The target is an acyltransferase from Micrococcales, possibly a single domain of it.

Target sequence: MMRRLVGRFCALVFFLFSAGRVRGRRFIWMPPFTLKIERGGRLTIGNDVMIARGARVAVRATDLKISDSVFISQNVTLVAYAPLSIGTGTLIGENCSVHTENHGPAGKRDQFTNFPITIGNEAWLGSGVAVLPGATIGAGTVVGANAVVRGELIDGGTYVGVPVRRVR

Starting minibinder: KSAEEEIFEEMIELLVELYKLYFPKKGLEFTDKDEKKFVKEFRKFFKEMKKEYKKNGDDEVTFTEEEVFKYFSKFLSPFLNFFFR

All structures and outcomes here are computed predictions, and no binding has been measured.

Binder F63, in the strand, packs against target F14, F17, S18, F33 and L35, and pairs backbones with L35. Could you tell me whether F63G improves predicted affinity over the starting design, our baseline?

Result: No, predicted affinity drops sharply. The variant has no reliable pose, probably because glycine empties a hydrophobic pocket and loosens the strand.

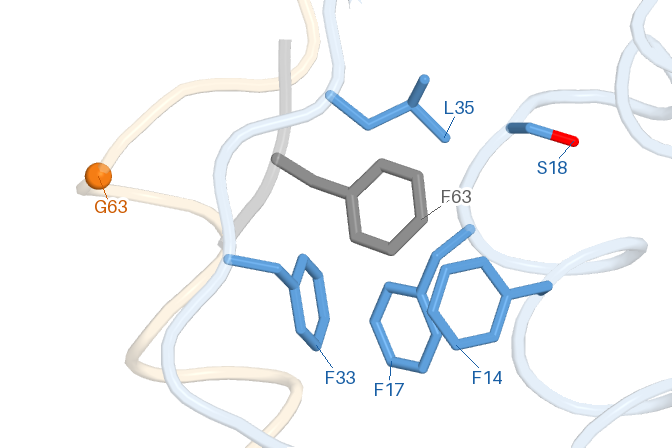
F63G laid onto the baseline pose near target F14, F17 and L35, with the old side chain gray, the new one orange and target residues blue. Here and below, any dashes link polar atoms that lie close in one sampled model; the description keeps to bonds found in a majority of the models.

Binder F69, in helix 3, only grazes target P31. Would you classify F69V as affinity-enhancing, affinity-reducing or neutral?

Result: Strongly affinity-reducing, as modelled. V69 makes no stable contact, and binder M11 and G57 lose target V13 and R39. So faint an original contact hardly explains this; the ring may support the binder's own fold.

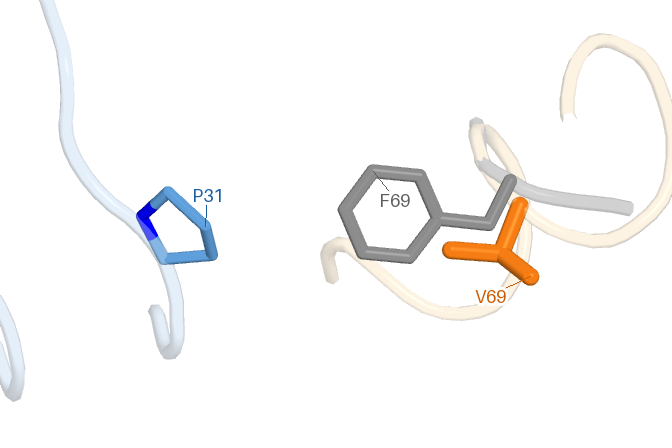
F69V beside target P31.

Back at binder F63, among the target's aromatic rings, what is your verdict on F63Q: tighter, looser or the same?

Result: Predicted to be much looser. No dependable pose emerges. Glutamine has length, but its polar amide is probably a poor substitute for a ring in these oily surroundings.

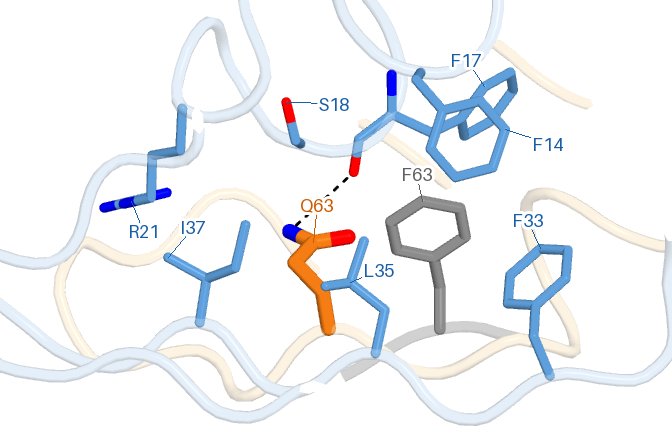
F63Q with target F14, F17, F33 and L35.

Binder E67, in helix 3, lies against target F17. What happens to binding in the E67S variant?

Result: It is predicted to fall steeply. S67 scarcely reaches F17, and binder M11 and G57 again lose V13 and R39. Glutamate may offer both a better fit against the ring and a steadier helix.

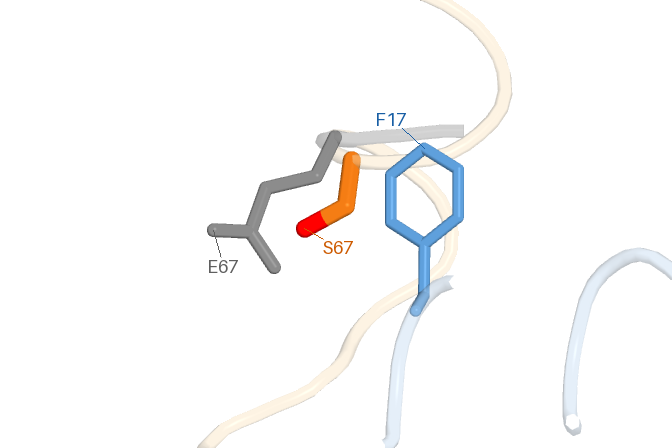
E67S beside target F17.

In the loop before the strand, binder K55 brushes target A19 and R21, and D58 makes a backbone hydrogen bond to R21. Binder V61 touches target S18 and pairs with I37. Do K55L, D58Y and V61Y together improve predicted affinity?

Result: No, predicted affinity drops greatly. The variant cannot be placed with confidence. The tyrosines may crowd the strand pairing, though no edit can be blamed individually.

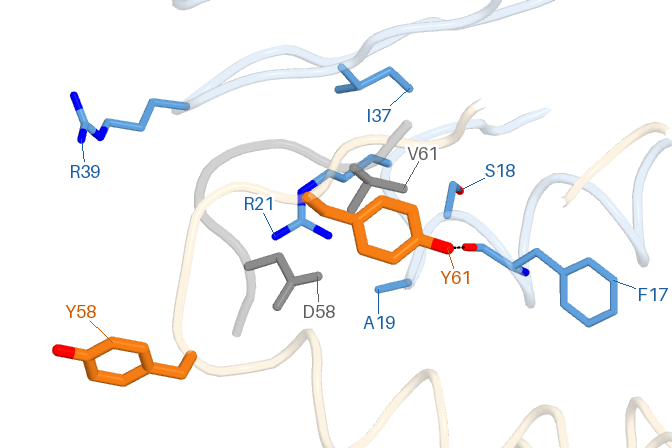
V61Y and D58Y near target S18, R21, I37 and R39.

Binder D58 bonds to target R21, while binder E67 and Y71 rest on target F17. How would you classify the combination of D58Q, E67R and Y71W?

Result: Markedly affinity-reducing in the prediction. Q58 retains the backbone bond, but R67, W71 and the unedited V68 all lose F17. Helix 3 separating from that ring is a plausible cause.

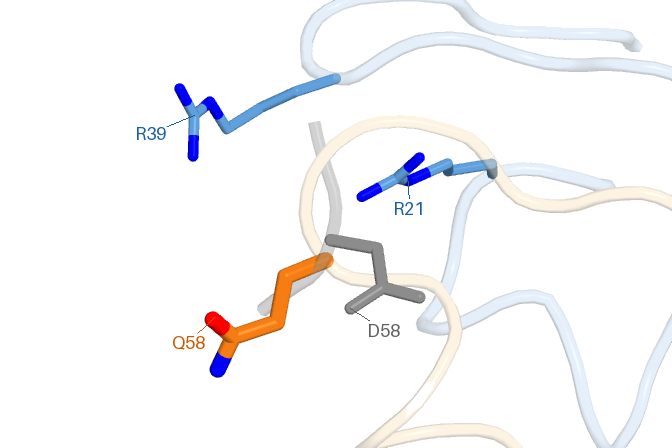
D58Q with target R21 and R39.

Binder F63 fills its pocket, E65 packs on target P31, P32 and F33, and L76 meets target F9. With F63W, E65Q and L76R, is binding tighter, looser or the same?

Result: Far looser, by prediction. W63 keeps F14, F17 and L35 but loses S18 and F33. Q65 keeps P32 and a hydrogen bond to the F33 backbone. R76 leaves F9, and helix 3 loses F17. Extra bulk at 63 or charge beside F9 could be responsible.

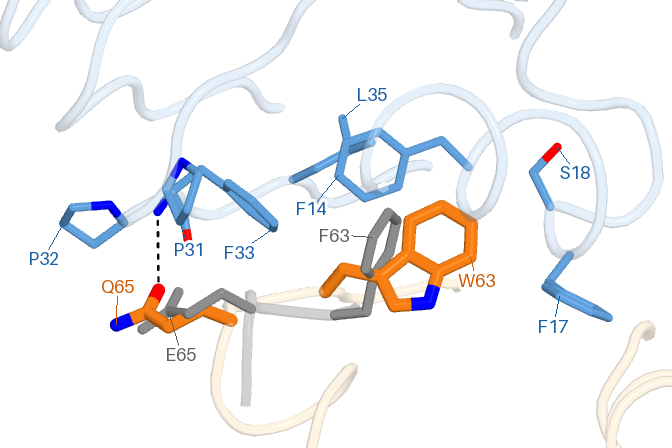
F63W and E65Q near target F14, F17, P32, F33 and L35.

In helix 1, binder E10 forms a salt bridge with target R8 and touches L12, while L21 covers target M1 and M2. In the strand, binder T64 meets target T34. What happens to binding with E10P, L21G and T64R?

Result: Computed binding goes down heavily. No trustworthy pose remains. Proline and glycine both tend to destabilize helices, a likely explanation, although T64R may contribute.

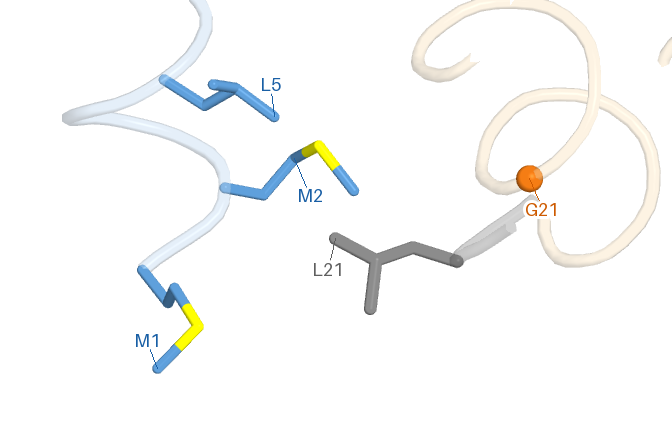
L21G near target M1, M2 and L5.

Binder V61 sits against target S18 and pairs with I37; binder Y71 and L76 touch target F17 and F9, respectively. Could you say whether V61A, Y71I and L76I improve predicted affinity?

Result: No, predicted affinity drops substantially. The binder's placement becomes uncertain. All the replacements are hydrophobic, but alanine favors strands less than valine, and branched isoleucines may suit helix 3 poorly.

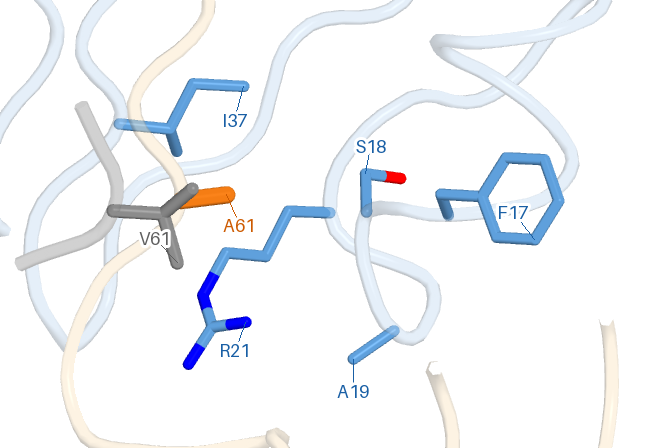
V61A near target S18, R21 and I37.

Binder M11 nestles among target F9, L12 and V13, D59 forms backbone and salt-bridge links to target R39, and F82 touches target M2. Is the variant with M11W, D59W and F82W affinity-enhancing, affinity-reducing or neutral?

Result: Predicted to be severely affinity-reducing. It finds no convincing pose. The tryptophans may be too bulky, and W59 cannot form a salt bridge.

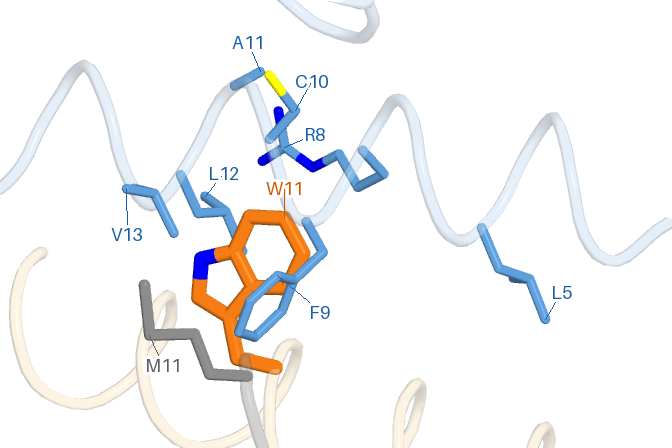
M11W laid onto the baseline pose near target F9, L12 and V13.

Binder I7, in helix 1, packs against target L12 and F15. What is your verdict on I7V: tighter, looser or the same?

Result: Tighter, as predicted by the model, so I7V enters the baseline. V7 keeps both partners and adds L16 and R25. Binder E4 and M11 also reach L16, and E6 forms a salt bridge with R25, although F63 and E65 give up packing on F33. Removing a methyl group may let the helix settle closer.

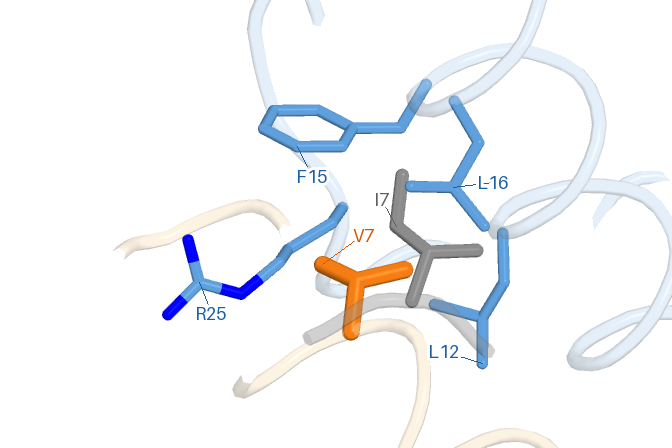
I7V with target L12, F15, L16 and R25, the old binder laid onto the new pose.

In this baseline, binder F82 in helix 4 contacts target M2, R3 and V6. What happens to binding in the F82I variant?

Result: It is expected to decline sharply. I82 has no lasting contact, and binder L14 and L18 lose target L12 and V6. Isoleucine probably lacks the ring's reach across the start of the target helix.

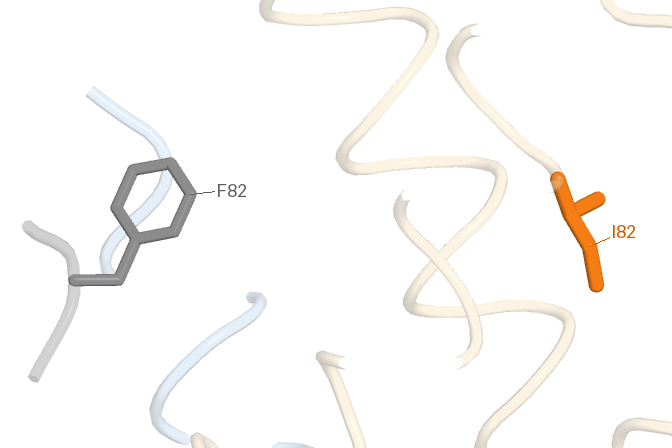
F82I, with the old binder laid onto the new pose and no target residue near enough to draw.

Binder E17, in helix 1, leans on target L5. Does E17D improve predicted affinity?

Result: No, predicted affinity is about steady, and the baseline keeps E17. The shorter D17 only skims L5, suggesting this contact contributes little.

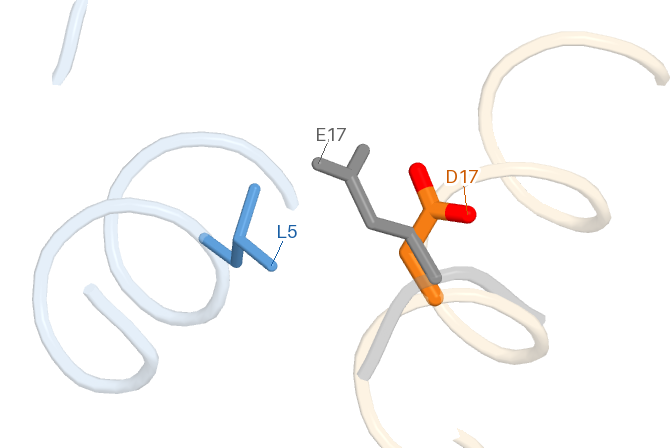
E17D beside target L5.

Binder D58 bonds to target R21, F63 now packs on target V13, F14, F17, S18 and L35, and E65 meets target P32 and F33. How would you classify D58R, F63Y and E65Q together?

Result: Affinity-reducing, as computed. R58 and Q65 preserve their contacts, while Y63 loses V13 and hydrogen-bonds to the F17 backbone. Binder G57 loses its bond to R39. Burying a hydroxyl or placing arginine near target arginines may be costly, but these edits are not tested separately.

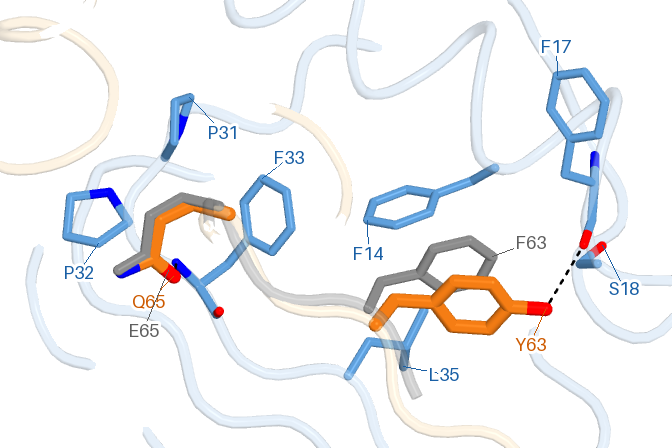
F63Y and E65Q near target F14, F17, P32, F33 and L35.

Binder F46, in helix 2, packs against target L16 and F17. Is binding with F46L tighter, looser or the same?

Result: Much looser in the model. L46 keeps both partners, yet binder E4, L14 and L18 lose target L16, L12 and V6. The local contacts do not explain this; perhaps the ring helps position helix 1.

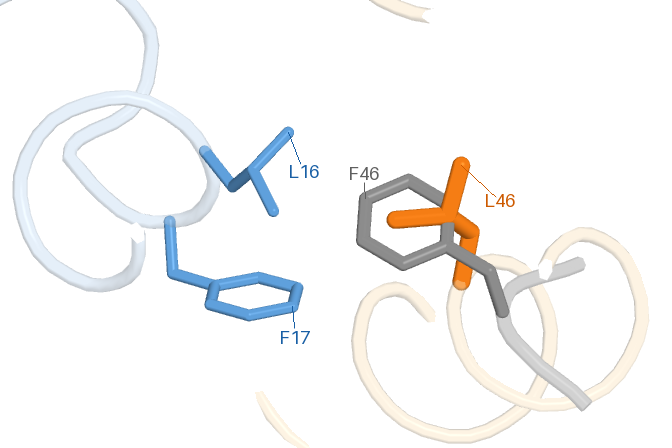
F46L with target L16 and F17, the old binder laid onto the new pose.

Along helix 1, binder A3 touches target F15, L14 touches R8, F9 and L12, and L18 touches M2, L5 and V6. What happens to binding with A3E, L14V and L18M?

Result: It is predicted to go up, and all three edits join the baseline. E3 and M18 keep the same partners, while V14 trades L12 for L5. Compact valine and flexible methionine may fit the target helix better, but the credit belongs to the set.

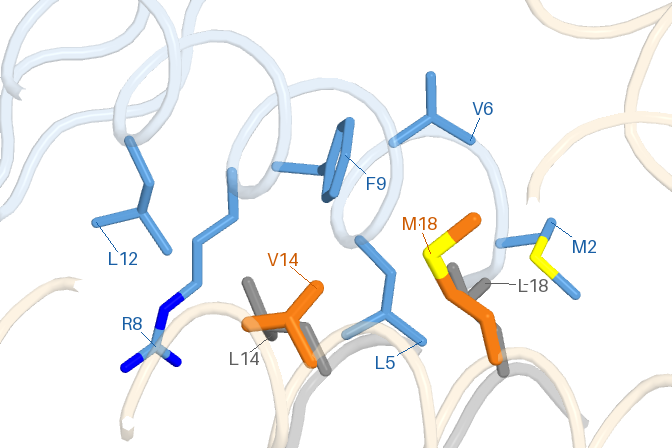
L14V and L18M against target M2, L5, V6, R8, F9 and L12.

Binder F79, in the loop before helix 4, rests on target M2. Can you tell whether F79Y improves predicted affinity?

Result: No, predicted affinity drops. Y79 makes no persistent contact, and binder F82 loses M2, R3 and V6. The added hydroxyl may unsettle this hydrophobic cluster.

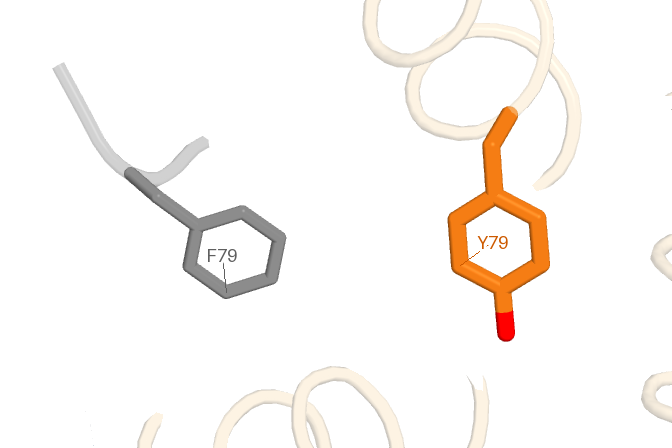
F79Y, with the old binder laid onto the new pose and no target residue near enough to draw.

The best design overall carries A3E, I7V, L14V and L18M. It has a confidently modelled interface and is predicted to bind far better than the start.

Final sequence: KSEEEEVFEEMIEVLVEMYKLYFPKKGLEFTDKDEKKFVKEFRKFFKEMKKEYKKNGDDEVTFTEEEVFKYFSKFLSPFLNFFFR

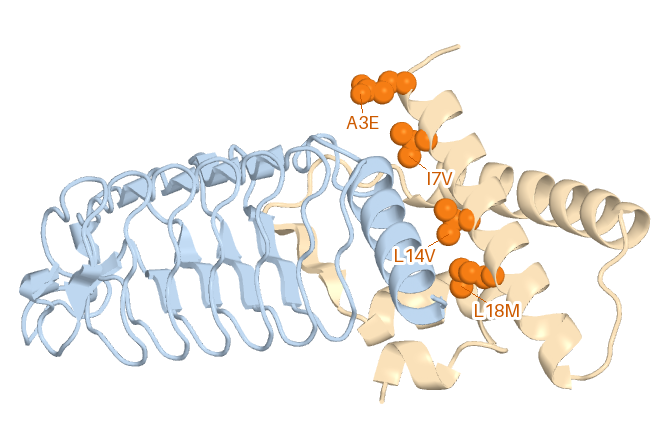
The final complex, with the target pale blue, the binder pale orange and the changed side chains as orange spheres.

For this target, the predictions favor covering its hydrophobic helix, from M2 to F17, with modest nonpolar side chains on binder helix 1: V7, M11, V14, M18 and L21. Acidic binder residues E6, E10 and D59 complement target R25, R8 and R39. The binder strand pairs with target I37 and L35 through V61 and F63, whose ring fills the neighboring pocket.

The predictions also favor keeping phenylalanine at binder positions 46, 63, 69, 79 and 82, even where direct contact is slight, and glutamate at 67, while position 17 accepts either acid. They argue against shrinking those rings or making them polar and, less certainly because the edits came in groups, against helix breakers in helix 1 and bulky aromatics at 11, 59 or 61.